# Fitting a helical minibinder to a DUF397 protein

A surface that mixes nonpolar side chains, exposed backbone and charges poses an awkward chemical problem. Covering nonpolar groups releases water favorably, but a polar group stripped of water needs a new partner. The DUF397 domain-containing protein from Nocardia uniformis offered such a surface, made mostly of helices and loops, to a 67-residue minibinder.

Target sequence: MNTSTTAPRSGWFKASFSSQSSNCVEVRFGEASVLIRDSKYHGDPFRQPVVSIPTAIWESFLKIVTGTPVDATVIQRLPVIDRDEGTGRTAIRDLHGVCLVYTADEWMAFTAGIYAGEFTPAAA

Starting binder sequence: SEIKRIKKVLKKIKKRIKKLEKMLKKTDDPFEKRILKRQIKQAKQLYINVLIRLIEAIKKEKKKKKQ

Modelled complex:
Amino acid sequence: MNTSTTAPRSGWFKASFSSQSSNCVEVRFGEASVLIRDSKYHGDPFRQPVVSIPTAIWESFLKIVTGTPVDATVIQRLPVIDRDEGTGRTAIRDLHGVCLVYTADEWMAFTAGIYAGEFTPAAA
Amino acid sequence: SEIKRIKKVLKKIKKRIKKLEKMLKKTDDPFEKRILKRQIKQAKQLYINVLIRLIEAIKKEKKKKKQ
Repeated sequence: MNTSTTAPRSGWFKASFSSQSSNCVEVRFGEASVLIRDSKYHGDPFRQPVVSIPTAIWESFLKIVTGTPVDATVIQRLPVIDRDEGTGRTAIRDLHGVCLVYTADEWMAFTAGIYAGEFTPAAA
Repeated sequence: SEIKRIKKVLKKIKKRIKKLEKMLKKTDDPFEKRILKRQIKQAKQLYINVLIRLIEAIKKEKKKKKQ
């Protein structure tokens, strides 16, 4: 596994707006990358899909989630966010082909956490 | 406090909705309009969900004081 951590939050965490019994977006701050996974995964932990975003552009990812404009050259380096209005699901696909799919409730809790400042590394 | 924190989040979401609505009025491109309408819908739904969390937090505080 390529995860490593020197961040104040060691390990995986979720927004305070997620219920304890619900599935959620989980985030881990690593040294070079911020990692995203899906708590719904029930397979081999060593094969669990993980989206990786360079730490330098993590805040740009948070901006595109809330609809704040980001430079096009940075967007090309970020996961693509595909929001299906019919089902309410949100998929994120990174440049390595890793895809995570979240329900509307899971994604809304994550987004509320962004507004609350819970996913900014300095806030840890 | 948790109540104050949630109120600040609600204020930020409301400010974002207003900004998105202003952008929608200025946009003529049909593709950009569709994206903005989707973003506004999502932000309004988020506002409702966070408002529910505020109501729950207030109820918790009142129940705690009665103990």

The binder met the target with two helices. Helix 1 ran past the target's F17, Y115 and the loop around G67, while helix 2 reached from the target's R83 and E85 across M108 to F17. All structures and effects described here came from computation, and none was measured in an experiment. Each design was made from, and compared with, the best design so far, and substitutions always refer to the binder.

## 1. K41R

K41, on binder helix 2, formed a salt bridge with the target's E85. Arginine in its place was predicted to strengthen binding. R41 kept the bridge, and the binder's R38 also paired with E85. Arginine's broad guanidinium group may have engaged the carboxylate better than lysine's amine. K41R was carried forward.

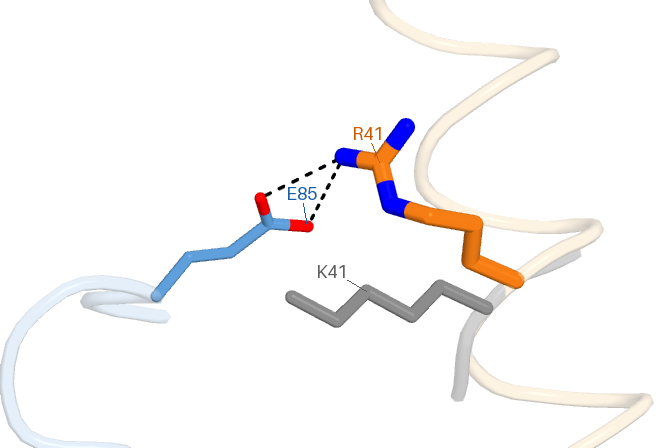
K41R beside the target's E85, with the old side chain gray, the new one orange and target residues blue. The close-ups each come from a single predicted structure, whose polar contacts are dashed; the text goes by what most predictions agree on, which may be fewer bonds.

## 2. N49F

N49, also on helix 2, lay against the target's M108. Phenylalanine here was predicted to strengthen binding greatly. Its ring spread over the target's D105, M108 and A109, probably covering nonpolar helix surface that the small amide had left open. Elsewhere, the binder's R16 shifted from the target's T68 to the G67 backbone. This became the best design so far.

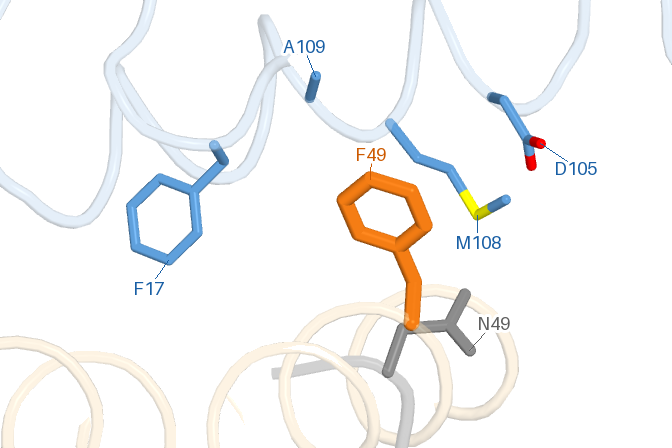
N49F with the target's F17, D105, M108 and A109.

## 3. I6Y+F49D

I6, on helix 1, touched the target's F17, and F49 covered the target's D105, M108 and A109. The pair of substitutions was predicted to be very harmful and was dropped. Y6 still met F17, but D49 only grazed M108. Trading a ring for a negative charge near D105 was the likelier cause, although the tyrosine's share could not be separated.

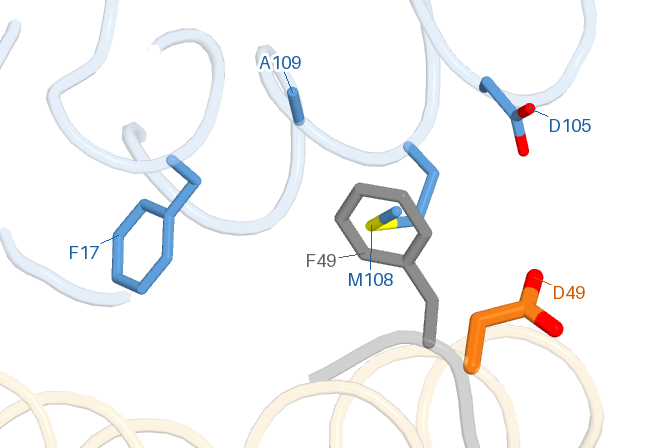
F49D with the target's F17, D105, M108 and A109.

## 4. R5K

R5, early in helix 1, made a hydrogen bond to the target's S16 and a salt bridge to its E118. Lysine was predicted to be harmless, but brought no gain and was not kept. K5 retained the bridge and lost the hydrogen bond, which suggested that the bond to S16 contributed little.

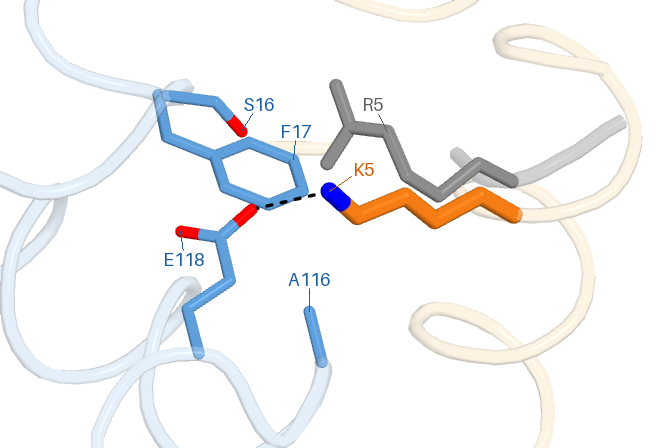
R5K with the target's S16, F17, A116 and E118.

## 5. K12H+Q42N

K12, on helix 1, rested against the target's Y115 and hydrogen-bonded to its backbone. Q42, on helix 2, both lay along and hydrogen-bonded to the target's R83. Together, the substitutions were predicted to weaken binding, and both were discarded. H12 and N42 kept the hydrogen bonds but lost the packing, and the binder's Q45 gained a bond to R83. Shorter side chains may have covered too little surface, at either position or both.

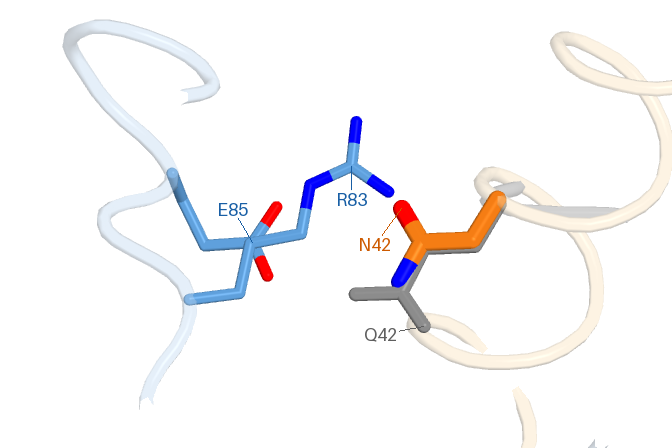
Q42N with the target's R83 and E85.

## 6. F49L

The ring of F49 spanned the target's D105, M108 and A109. A change to leucine was predicted to weaken binding sharply, so phenylalanine stayed. L49 reached only M108, and the binder's I6 lost contact with the target's F17. Being hydrophobic was apparently not enough here, as the patch seemed to need a broad, flat side chain.

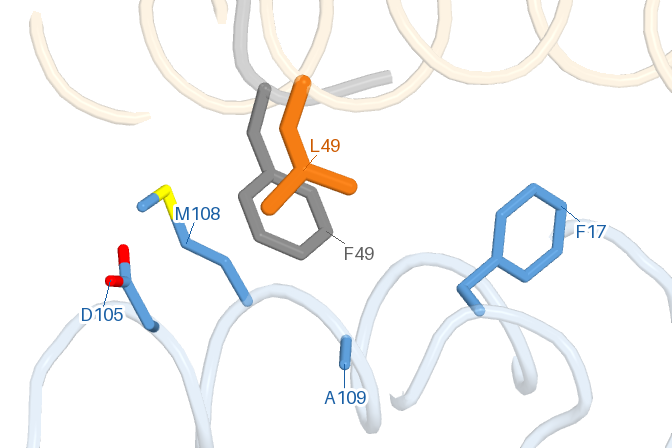
F49L with the target's F17, D105, M108 and A109.

## 7. R16H

R16, on helix 1, donated a hydrogen bond to the backbone of the target's G67. With histidine, predicted binding was about the same, and the substitution was not retained. H16 bonded to the backbone of the target's T66 instead. The loop evidently offered alternative partners, and a full positive charge seemed unnecessary.

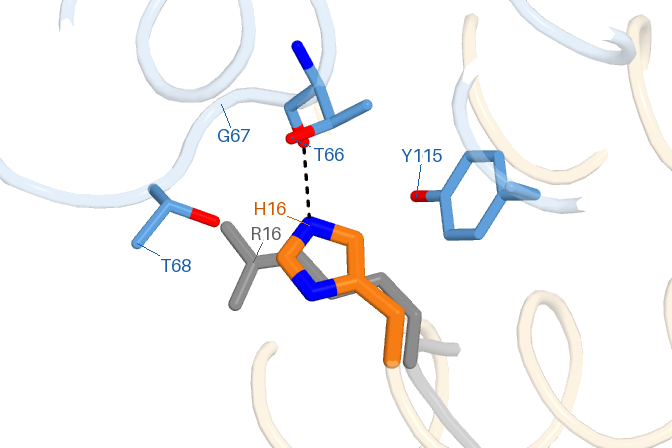
R16H with the target's T66, G67, T68 and Y115.

## 8. Q39N

Q39, on helix 2, only brushed the target's G67. Shortening it to asparagine was predicted to be harmless, and the best design so far stood. N39 made glancing contact with the target's G67 and R83, so neither amide appeared to contribute much. New contacts from the binder's R16 to the target's T68, and from its M23 to the target's P69, brought no net gain.

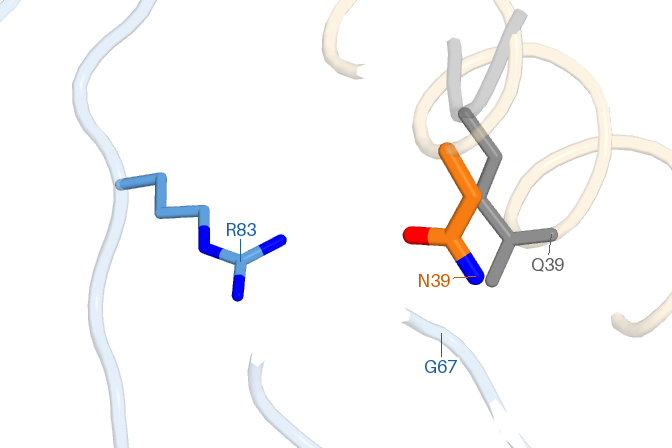
Q39N with the target's G67 and R83.

## 9. R38K+Q42R

On helix 2, R38 leaned against the target's E85, and Q42 hydrogen-bonded to and lay along the target's R83. The combination was predicted to leave binding essentially unchanged and was set aside. K38 hardly reached E85. R42 formed a salt bridge with E85 and still lay along R83, but now placed like charges close together. Gains and losses may have cancelled.

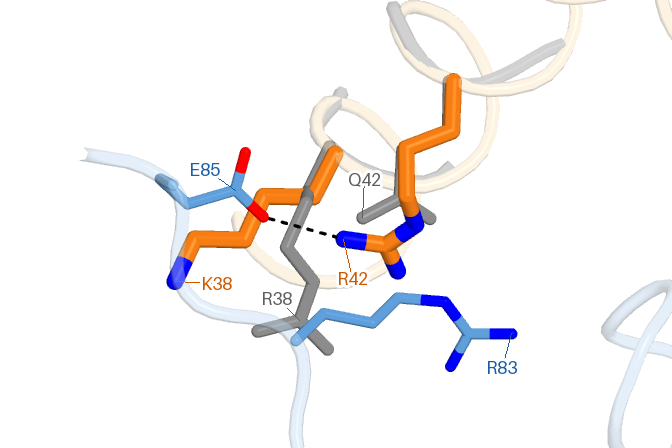
R38K+Q42R with the target's R83 and E85.

## 10. L46A+F49L

L46, on helix 2, nestled among the target's M108, T111, A112 and Y115, one turn from F49 and its contacts with the target's D105, M108 and A109. Shrinking both was predicted to be very harmful, and the design was abandoned. The complex could not be modelled reliably, so no new contacts could be assigned. Too much nonpolar bulk had probably gone, but F49L was already costly alone, leaving the alanine's role unknown.

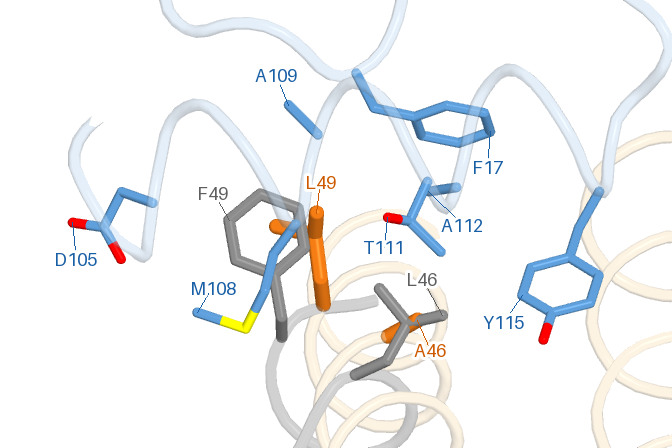
L46A+F49L with the target's F17, D105, M108, A109, T111, A112 and Y115.

## 11. R16E+L46I

R16 bonded to the target's G67 backbone, while L46 sat among the target's M108, T111, A112 and Y115. This design was predicted to weaken binding and was not pursued. E16 touched Y115 but made no bond to the loop, as expected of a carboxylate that cannot donate to backbone carbonyls. I46 kept leucine's partners, though the binder's I6 and V9 lost contact with the target's F17 and Y115, respectively. Either the lost donor or isoleucine's different branching could have been responsible.

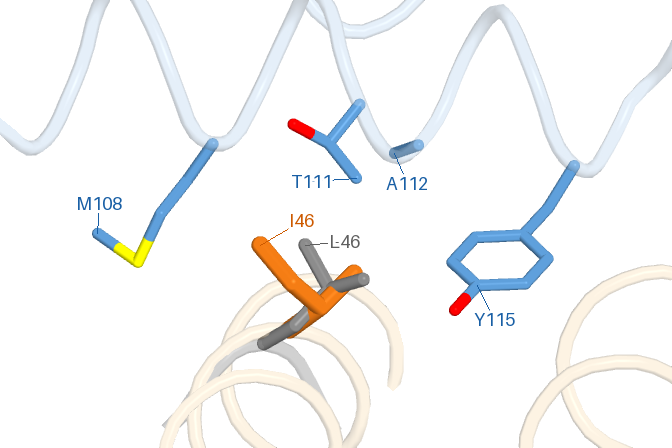
L46I with the target's M108, T111, A112 and Y115.

## 12. R16N+F49L

Here the hydrogen bond from R16 to the target's G67 backbone was altered along with the F49 contact with the target's D105, M108 and A109. The pair was predicted to weaken binding severely and was rejected. N16 bonded to the target's T66 backbone and Y115, and also lay against Y115, while L49 again reached only M108. The leucine could account for the loss, as in design 6, and the asparagine did not rescue it.

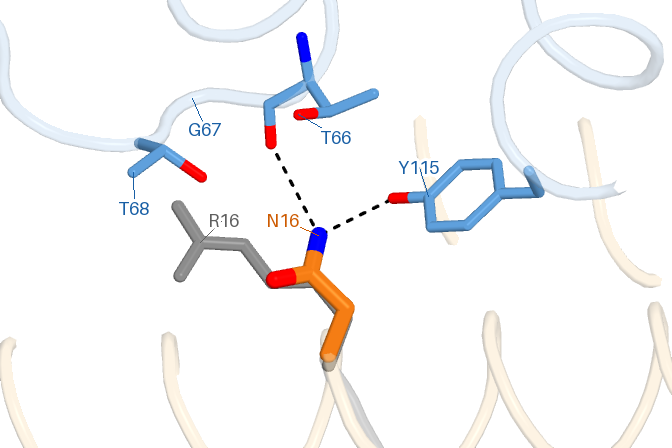
R16N with the target's T66, G67, T68 and Y115.

## 13. R5E

This substitution reversed the charge of R5, the partner of the target's S16 and E118. It was predicted to be harmless, though it was not adopted. E5 made no lasting contact with the target. The original salt bridge was probably worth little, as often happens where water competes for both charges.

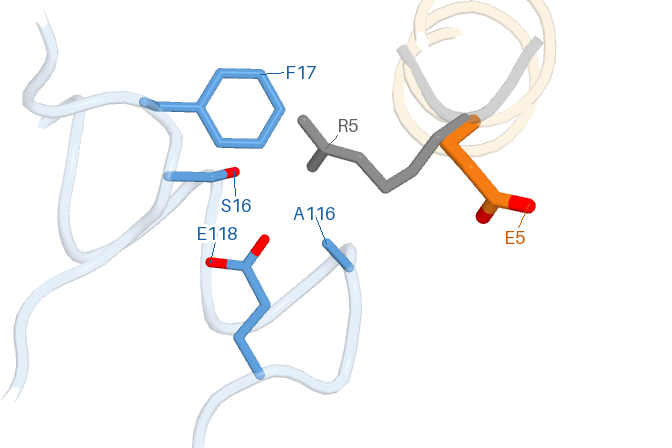
R5E with the target's S16, F17, A116 and E118.

## 14. L51F

L51, on helix 2, had no persistent contact with the target. Phenylalanine was predicted to be neutral, and leucine remained. F51 did not engage the target either, so the ring presumably had no target surface to cover. The binder's I6 lost contact with the target's F17 at no apparent cost.

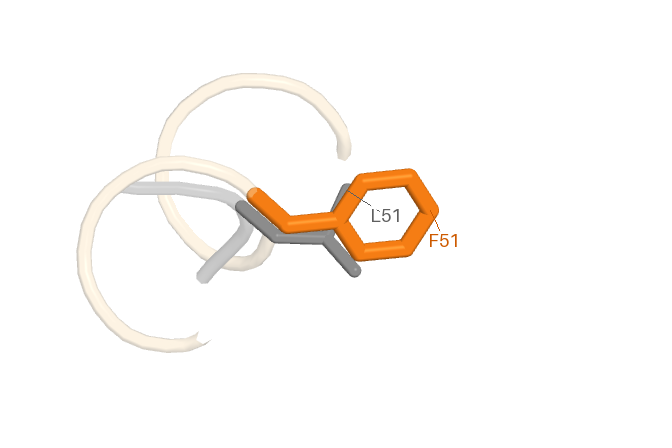
L51F, with no target residue close enough to be drawn.

## 15. V50T

V50, on helix 2, sat against the target's F17. Threonine was predicted to be harmful and was not kept. T50 only skimmed the target's F17 and A112. Because the two side chains are similar in shape, the likely cause was the exchange of a methyl group for a hydroxyl in nonpolar surroundings.

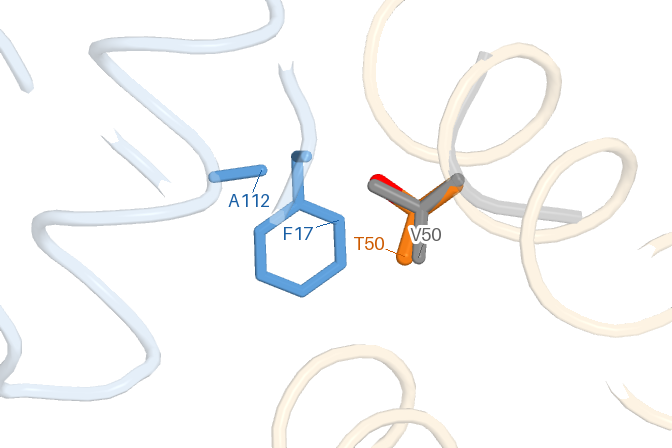
V50T with the target's F17 and A112.

## 16. R5N

R5, with its bonds to the target's S16 and E118, was replaced by a short, neutral amide. No real change in binding was predicted, and arginine was left in place. N5 had no stable target partner. Together with lysine and glutamate, this suggested a position largely indifferent to charge.

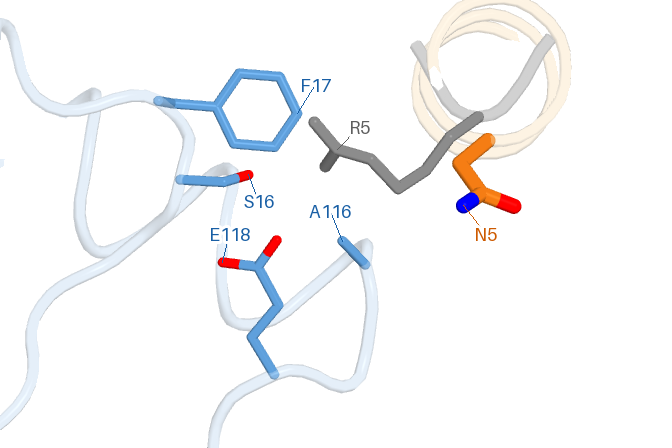
R5N with the target's S16, F17, A116 and E118.

## 17. R16Q+Q39Y

R16 bonded to the backbone of the target's G67, which Q39 only brushed from the other helix. The two substitutions were predicted to strengthen binding, giving a new best design so far. Q16 hydrogen-bonded to the target's T66 backbone and T68, and rested on its Y115. Y39 lay over the target's T66 and G67 and bonded to its I64 backbone. The binder's L20 and M23 also met the target's G67 and P69, respectively. Fuller coverage of this loop probably explained the gain, but neither substitution was tested alone.

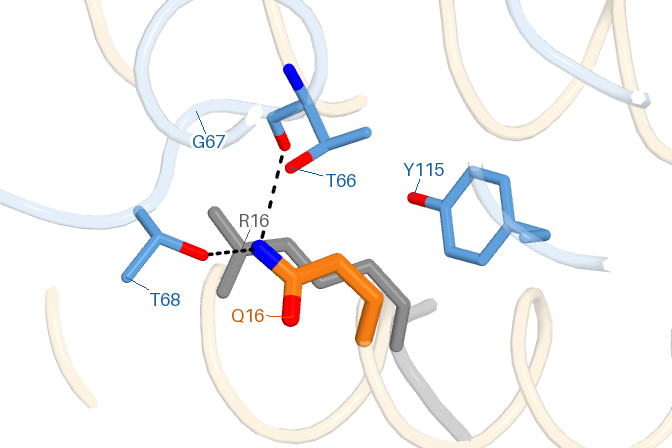
R16Q with the target's T66, G67, T68 and Y115.

## 18. F49W

F49 still lay across the target's D105, M108 and A109. Enlarging it to tryptophan was predicted to be harmless, without any advantage, so phenylalanine was retained. W49 contacted the target's F17, M108 and A109 and hydrogen-bonded to its D105, while the binder's L20 lost the target's G67. Either aromatic side chain seemed able to cover the patch.

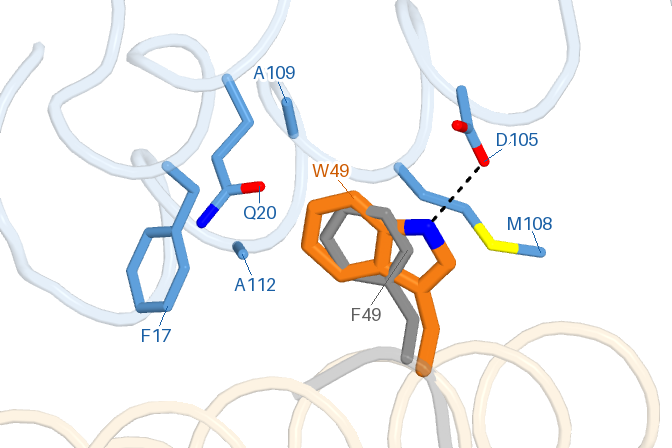
F49W with the target's F17, Q20, D105, M108, A109 and A112.

## 19. K12R+R38D

K12 lay against the target's Y115 and bonded to its backbone, and R38 touched the target's E85. Changing both was predicted to have little effect on binding, and neither substitution was carried forward. R12 reproduced lysine's contacts, whereas D38 no longer engaged the target. Unless opposing effects cancelled, position 38 was dispensable and position 12 accepted either long, basic side chain.

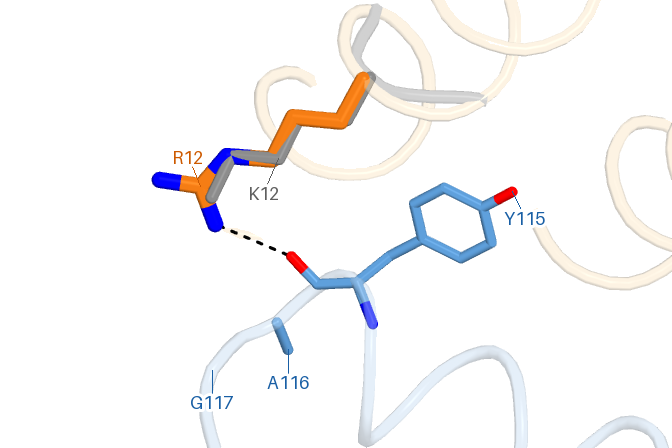
K12R with the target's Y115, A116 and G117.

## What this target wants from a binder

The best design overall was design 17, which carried R16Q+Q39Y+K41R+N49F. It was predicted to bind far more strongly than the starting binder, and its interface was modelled with confidence.

Final binder sequence: SEIKRIKKVLKKIKKQIKKLEKMLKKTDDPFEKRILKRYIRQAKQLYIFVLIRLIEAIKKEKKKKKQ

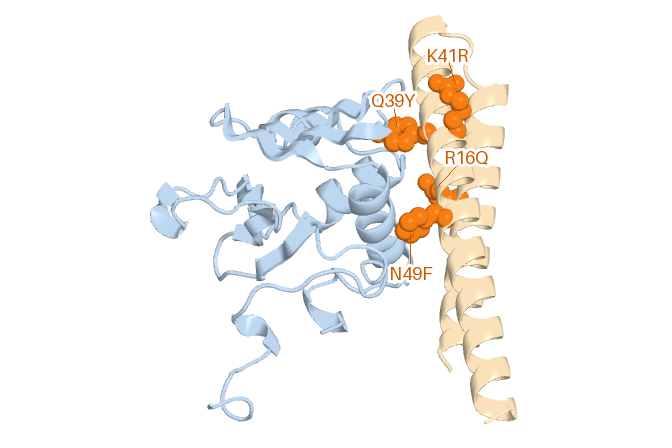
The final complex, with the target pale blue, the binder pale orange and the side chains that differ from the start as orange spheres.

Above all, the predictions favored an aromatic side chain, phenylalanine or tryptophan, at binder position 49, over the target's D105, M108 and A109. They also favored nonpolar valine at position 50, against the target's F17. The binder's L46, V9 and I13 completed this nonpolar core around the target's Y115, although none was varied alone.

Around the core, the predictions favored glutamine at binder position 16 together with tyrosine at 39, supplying hydrogen bonds and cover to the target's stretch from I64 to T68. Arginine was preferred to lysine at 41, opposite the target's E85. Long polar side chains appeared to suit positions 12 and 42, along the target's Y115 and R83. Binder positions 5 and 51, and probably 38, tolerated the changes tried.

The predictions argued most clearly against leucine or asparagine at binder position 49 and threonine at 50. With less certainty, because they came in pairs, they also discouraged aspartate at 49, shortening 12 and 42 together, and combining glutamate at 16 with isoleucine at 46.